Interviewer: A lone arginine stands out among the acidic and nonpolar side chains of this site on a DUF6968 domain-containing protein from Gammaproteobacteria.

The target sequence is: MTDIFIERRLTLQNSGEVCVRLFRPTLDDVDYRCDVHIDWPDRQQRLHVFGIDAVQALFLAMQCAHAELLASPEHGSRTLTWLGGYDFGLPLVGALTSSGHGGTYAK

The starting binder, a nanobody, is: QVQLQESGGGLVQAGGSLRLSCKASGITFDIMLTTWYRQAPGKERELVALIFSDGQPATVDSVKGRFTISRDNVQNTVYLEMNNLKPEDTAVYYCNAVISEDLESYWGQGTQVTVSS

Predicted structure:
């Protein structure tokens, strides 16, 4: 009962919810492991990532969770939203590296 | 129109190696993320490896140390180098690419990898 995680809840059209949980990174041999749970109303996904330290593992876990959401049929049919939109608020590397000096972020 | 074509699959003995390719064409927007998935008969499709536009890769535990993902920006191709292959790696391997326009994702048709014991 003492599992430490952070979570994001997303909305599915016509009721339902998707829960993304990222668990505290832990040392596994020489790398840090971060477990990721994605709970859909009709299925469960379980995966993990490795990073050189806990911060990188957590960041990669957020990126991998984002990838799974974007590849899902629910995203393809535009029934999955967060805060009413299709930007799920998770890291995507190109978006983070595209800003120049003080540029406005466009969608 | 973005199209993805996987290649490089085939039959290989356990312990062997294969190099899969995912070549993208029709690109009018940046590719933000490319992911390799695999699906064995009767199983759900599972993520295997991914690589972001900055070249940062990740792999799942079951293939850690055996599979390496990389990209060639000149040829718009993402590679999955598979070493020390095991029978449980037998699957159809698919690539998925997310483009910057509305984060649309696209799938290839898949390439069969069969690892014999």
């Amino acid at each position: 009962m003492t599992d430490i995680f952070i979570e994001r809840r997303l909305t599915l059209q016509n009721s339902g919810e998707v829960c993304v949980r990222l668990f505290r990174p832990t040392l596994d041999d020489v790398d840090y492991r971060c477990d990721v749970h994605i709970d859909w109303p009709d299925r469960q996904q379980r995966l993990h990532v490795f990073g050189i330290d806990a911060v990188q593992a957590l960041f990669l876990a957020m990126q991998c969770a984002h990838a799974e959401l974007l590849a899902s049929p629910e995203h393809g049919s535009r029934t999955l939203t967060w805060l009413g939109g299709y930007d799920f608020g998770l890291p995507l590397v190109g978006a983070l590296t595209s800003s120049g000096h003080g540029g406005t972020y466009a969608k | 129109q973005v199209q993805l074509q996987e290649s490089g699959g085939g039959l290989v003995q356990a312990g062997g190696s294969l190099r899969l390719s995912c070549k993208a064409s029709g690109i009018t927007f940046d590719i933000m993320l490319t992911t390799w998935y695999r699906q064995a008969p009767g199983k759900e499709r599972e993520l295997v490896a991914l690589i972001f536009s900055d070249g940062q890769p990740a792999t799942v535990d079951s293939v850690k140390g055996r599979f390496t993902i990389s990209r060639d920006n000149v040829q718009n191709t993402v590679y999955l180098e598979m070493n020390n292959l095991k029978p449980e790696d037998t699957a159809v391997y698919y690539c998925n690419a997310v483009i910057s326009e509305d984060l649309e994702s696209y799938w290839g048709q898949g390439t069969q990898v069969t690892v014999s014991s």

How do the two meet?

Designer: That arginine, target R78, forms a salt bridge with binder E104 in CDR3, numbering straight along each chain. CDR1 and CDR2 cover the target's helix around Q63 and A67 and its loop around L92 and V93, while the framework reaches target H48 and F50. Every structure and outcome here is computed rather than measured.

Interviewer: The first trial makes the replacements F52Y and T59S in the binder's CDR2. What happens?

Designer: F52 rests against target Q63, L92 and V93, while T59 has no stable partner. The pair ranks about level with the start, which stays in place. The binder shifts, Y52 loses target L92, and S59 grazes target F50. The added hydroxyl on the ring seems to offer little.

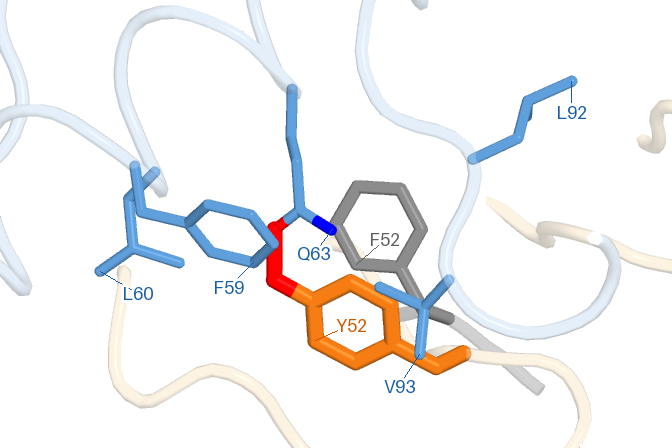
F52Y near target Q63, L92 and V93, with the old side chain gray, the new one orange and target residues blue. Only one of the repeated predictions is pictured each time, with dashes for its possible hydrogen bonds; some don't hold up in repeat predictions, and the text doesn't count them.

Interviewer: What about P57I?

Designer: This CDR2 proline only brushes target L60. Predicted affinity is essentially unchanged, so the starting design remains. In a shifted pose, isoleucine makes the same light contact, suggesting that the proline's rigid ring is dispensable.

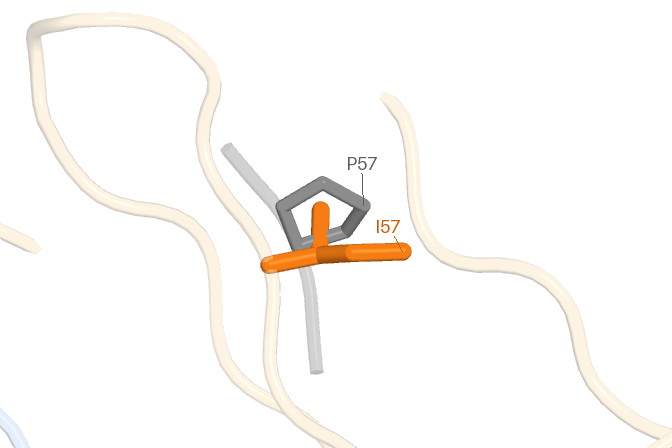
P57I, with the old binder laid onto the new pose.

Interviewer: Suppose P57I comes with F52A, S53I and S100V.

Designer: Beyond the F52 and P57 contacts just described, S53 skims target V93 and G94, and S100 in CDR3 holds nothing steadily. The combination is predicted to improve binding and becomes the best design so far. The binder resettles with I53 against target V93 and V100 against target L92 and V93, although binder S105 loses its hydrogen bond to the backbone of target L70. The branched nonpolar side chains may cover the loop in place of the missing ring, but no single replacement can claim the credit.

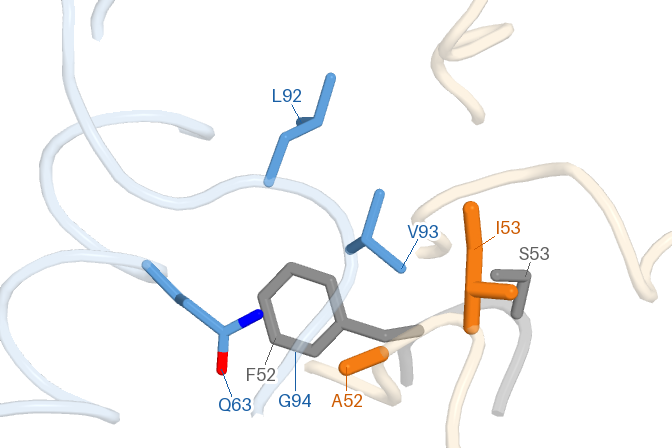
F52A and S53I beside target Q63, L92, V93 and G94.

Interviewer: On that design, how does Q56S fare?

Designer: Binder Q56, in CDR2, lightly touches the target's own Q56, along with its F59, L60 and G94. Serine ranks worse. It retains only a faint contact with target L60, so glutamine's reach probably matters.

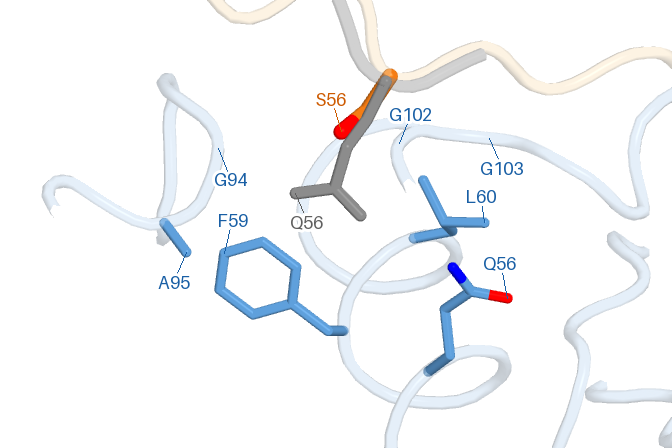
Binder Q56S near target Q56, F59, L60 and G94.

Interviewer: And L50Q, D54L, A58T and L103K together?

Designer: In CDR2, L50 lies against target Q63 and C64, D54 against target G94, and A58 against target L60. In CDR3, L103 meets target D87 and hydrogen-bonds through its backbone to target H75. This set is expected to reduce affinity sharply. No reliable pose emerges, so the cost of trading nonpolar leucines for polar side chains is only a possible explanation.

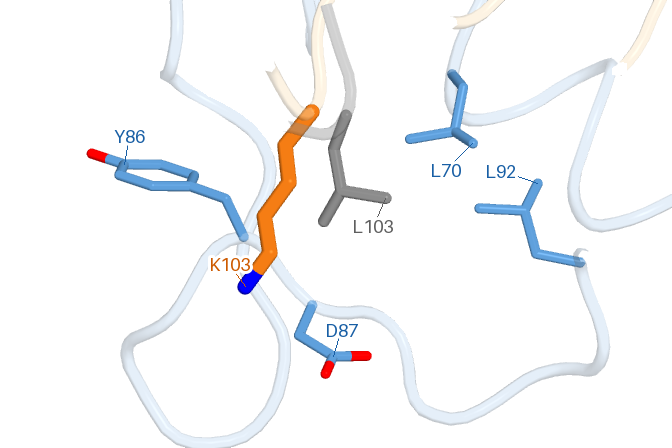
L103K laid onto the earlier design's pose, near target L70, Y86, D87 and L92.

Interviewer: What does I99N do?

Designer: I99 sits in CDR3 without any lasting target contact. The replacement is expected to enhance affinity and is carried forward. Asparagine finds no partner on the target either, but binder S105 regains its hydrogen bond to target L70, while binder D54 and L103 give up some packing. The effect looks indirect, perhaps through the shape of CDR3.

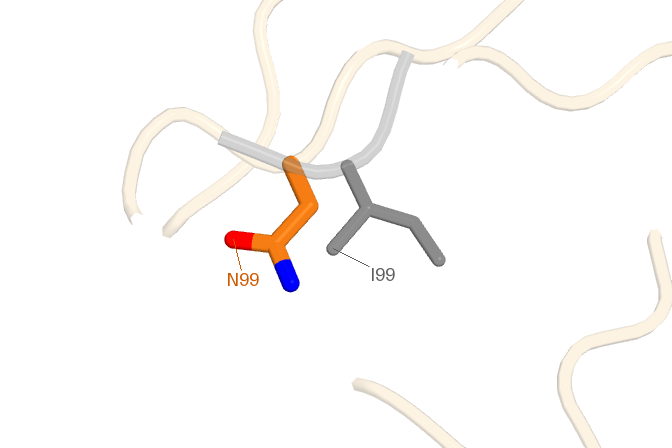
I99N in the binder.

Interviewer: How about I53E with A58L?

Designer: In the best design so far, I53 just reaches target V93, and A58 sits against target L60. The variant ranks far worse. The pose moves, E53 grazes target V93, L58 only grazes target V49, and binder Y37 loses a hydrogen bond to target E68. Either charge beside a nonpolar loop or extra bulk against the helix could be responsible.

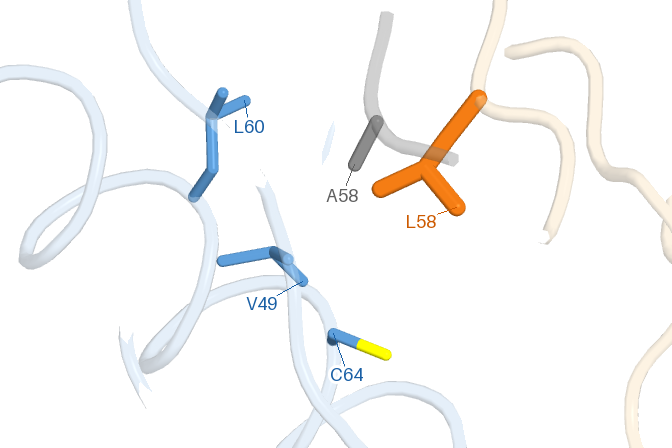
A58L among target V49, L60 and C64.

Interviewer: What follows from D54E and T59H?

Designer: D54 has a glancing contact with target V93, as T59 does with target H48, V49 and F50. Together the replacements are predicted to impair binding severely. E54 packs against target V93 and hydrogen-bonds to the backbone of target G94, while H59 stays in light contact. However, binder D61 loses its backbone-to-backbone hydrogen bond with target H48, which may outweigh the gains.

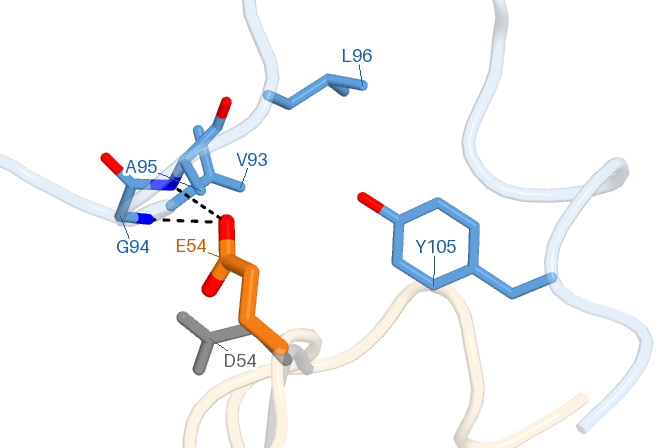
D54E beside target V93, G94 and A95.

Interviewer: And L103F on its own?

Designer: L103 now leans on target Y86, with its backbone bonded to target H75. Phenylalanine is expected to reduce affinity greatly. It keeps that bond and meets target L70, D87 and L92, but the binder shifts. The rigid ring may fit only by displacing the rest of the interface, so additional contacts need not help.

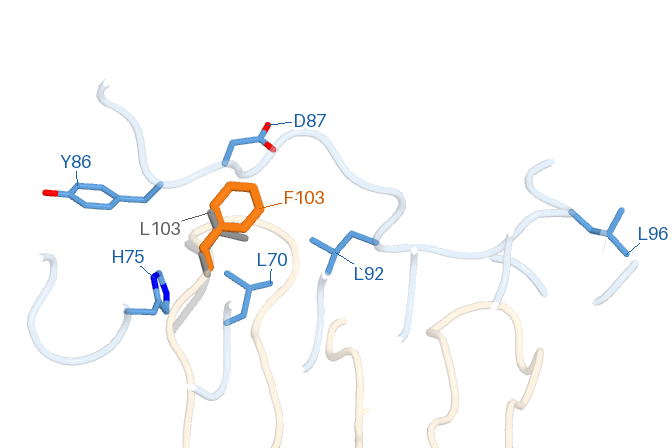
L103F among target L70, H75, Y86, D87 and L92.

Interviewer: Where does I53R with I57L land?

Designer: The isoleucines lightly touch target V93 and L60, respectively. This pair ranks far worse than the best design so far. R53 lies more fully against target V93, and L57 still brushes target L60, so the contacts don't explain it. As with glutamate, a charge at binder position 53 may be costly beside nonpolar surface.

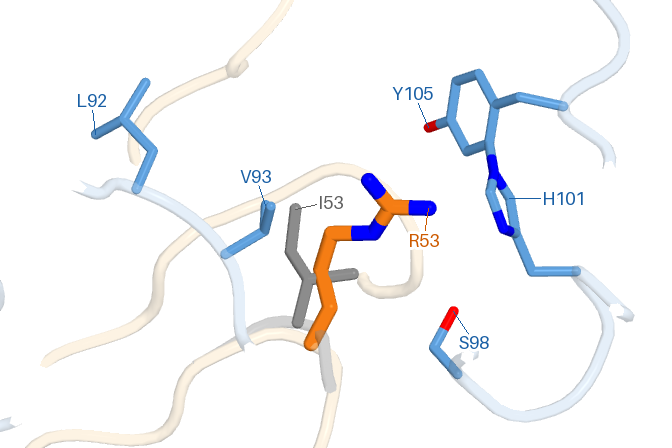
I53R near target L92, V93 and Y105.

Interviewer: What is the prediction for V100A?

Designer: V100 presses against target L92. Trimming it is predicted to impair binding. Alanine still reaches that leucine, but presumably buries less of it than the branched valine does.

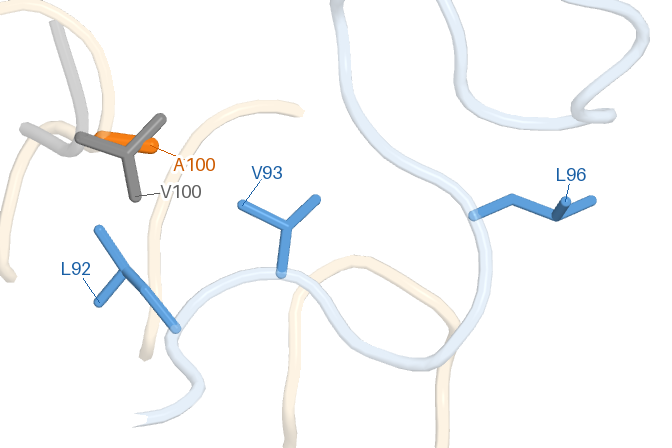
V100A beside target L92, V93 and L96.

Interviewer: And V100I combined with A58V?

Designer: V100 starts on target L92, and A58 on target L60. The combination ranks worse. I100 keeps its partner and V58 spreads across target V49, L60 and C64. Meanwhile binder D61 loses its backbone bond to target H48, and binder K64 leaves target F50. Bulk at position 58 may lever the framework off that strand, though neither replacement is isolated.

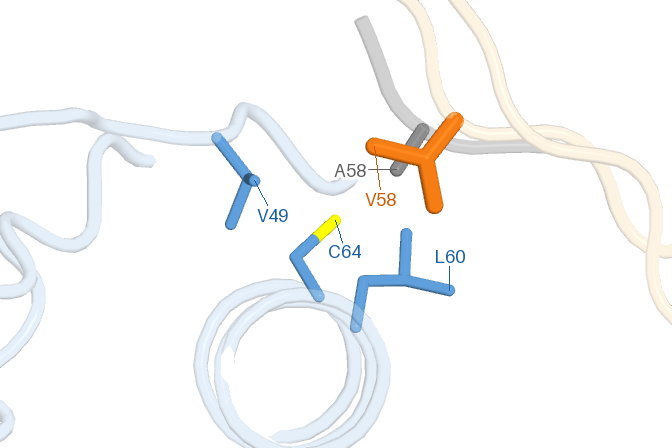
A58V among target V49, L60 and C64.

Interviewer: Take I53R, N96D, E101K and D102R. What happens?

Designer: I53, N96 and D102 make light contact with target V93, A71 and R78, respectively, and E101 rests on target Y105. These replacements are expected to reduce affinity steeply, and no dependable pose results. Reversing the CDR3 charges near target R78 could cause repulsion, but position 53 is also charged again.

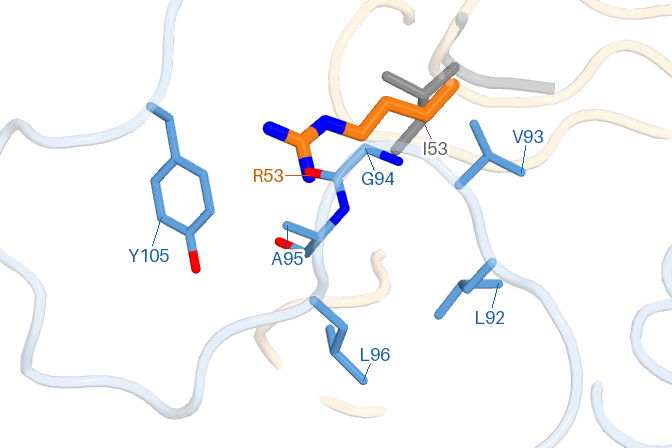
I53R laid onto the earlier design's pose, near target L92, V93 and G94.

Interviewer: What about V98P and S105N?

Designer: Both CDR3 residues engage target L70, V98 by packing and S105 by a hydrogen bond to its backbone. The variant ranks far worse and cannot be placed with confidence. Proline restricts the backbone and removes an amide hydrogen, so it might distort CDR3, while asparagine might miss serine's bonding geometry.

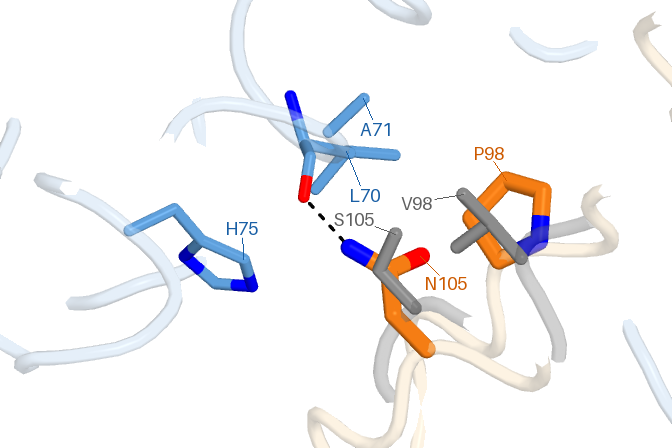
V98P and S105N near target L70, A71 and H75.

Interviewer: How does V98L alone compare?

Designer: The valine again starts against target L70. Leucine is predicted to impair binding strongly. It touches target L70 and L92, but binder L33 loses target A67. The longer side chain probably crowds a space that valine already fills.

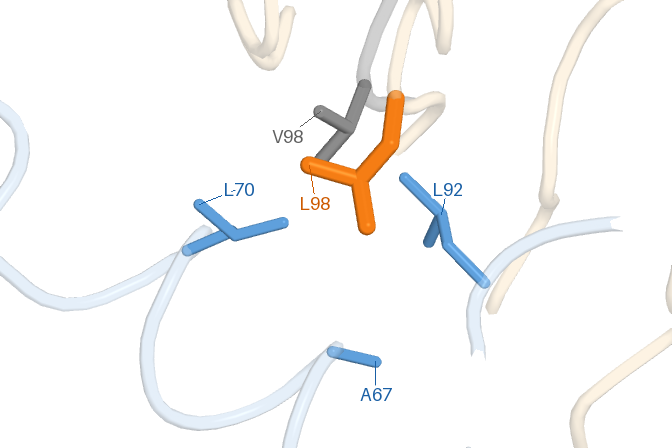
V98L among target A67, L70 and L92.

Interviewer: What do L33M and E104D bring?

Designer: L33, in CDR1, spans target A67 and L92, and E104 pairs with target R78. The variant ranks better, and both replacements are kept. M33 has the same partners, and D104 preserves the salt bridge. Flexible methionine or the shorter acid may fit more comfortably, but the contacts reveal no cause.

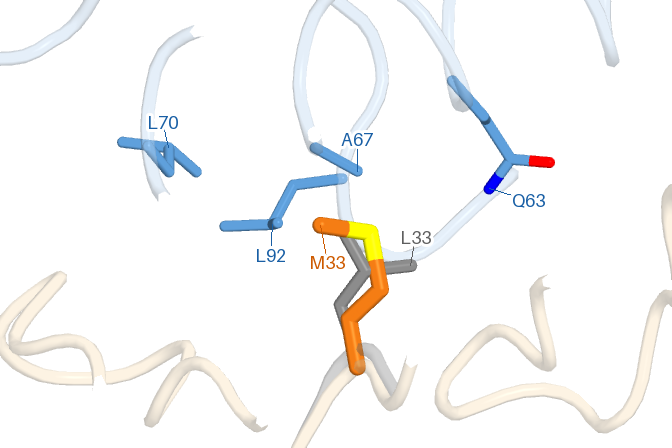
L33M near target Q63, A67, L70 and L92.

Interviewer: And L50W, D54L, L103D and S105W?

Designer: L50 sits on target C64, and D54 skims target V93, G94 and A95. L103 and S105 make their hydrogen bonds to target H75 and L70. The set is expected to reduce affinity substantially, leaving no trustworthy pose. The tryptophans may be too large, although any of these replacements could contribute.

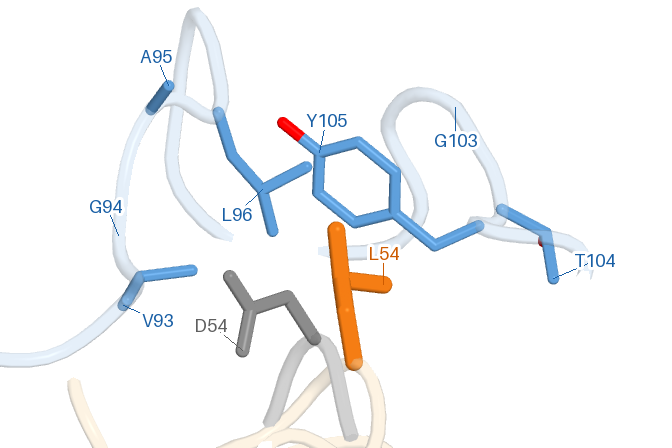
D54L laid onto the earlier design's pose, near target V93, G94 and A95.

Interviewer: Which design is best overall?

Designer: The one carrying L33M, F52A, S53I, P57I, I99N, S100V and E104D. It ranks far better than the start, with moderate confidence in its predicted interface.

Its sequence is: QVQLQESGGGLVQAGGSLRLSCKASGITFDIMMTTWYRQAPGKERELVALIAIDGQIATVDSVKGRFTISRDNVQNTVYLEMNNLKPEDTAVYYCNAVNVEDLDSYWGQGTQVTVSS

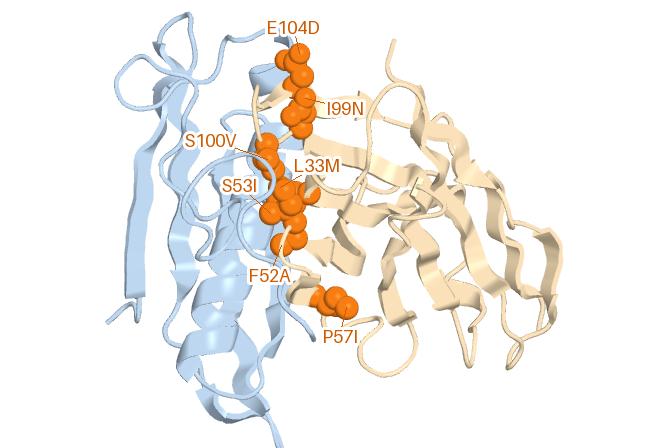
The final complex, with the target pale blue, the binder pale orange and side chains that differ from the start as orange spheres.

Interviewer: So what does this target want from a binder?

Designer: The predictions favor closely sized nonpolar side chains over its helix and loop: binder M33 on target A67 and L92, L50 on target C64, I53 on target V93, V98 on target L70, and V100 on target L92. Near target L60, they favor a long Q56 and a small A58. Single replacements give the clearest support for binder Q56, V98, V100 and L103, and for asparagine over isoleucine at position 99.

Around that core, the favored design keeps its polar anchors. Binder D104 pairs with target R78 and binder K64 with target D31, while binder D61, L103 and S105 hydrogen-bond to target H48, H75 and L70, respectively.

The predictions argue against extra bulk at binder positions 98 and 103, and against shortening 56 or 100. More tentatively, since these changes come only in combinations, they disfavor charge at 53, larger residues at 58, positive charge near target R78, and anything that loosens the framework from target H48 and F50.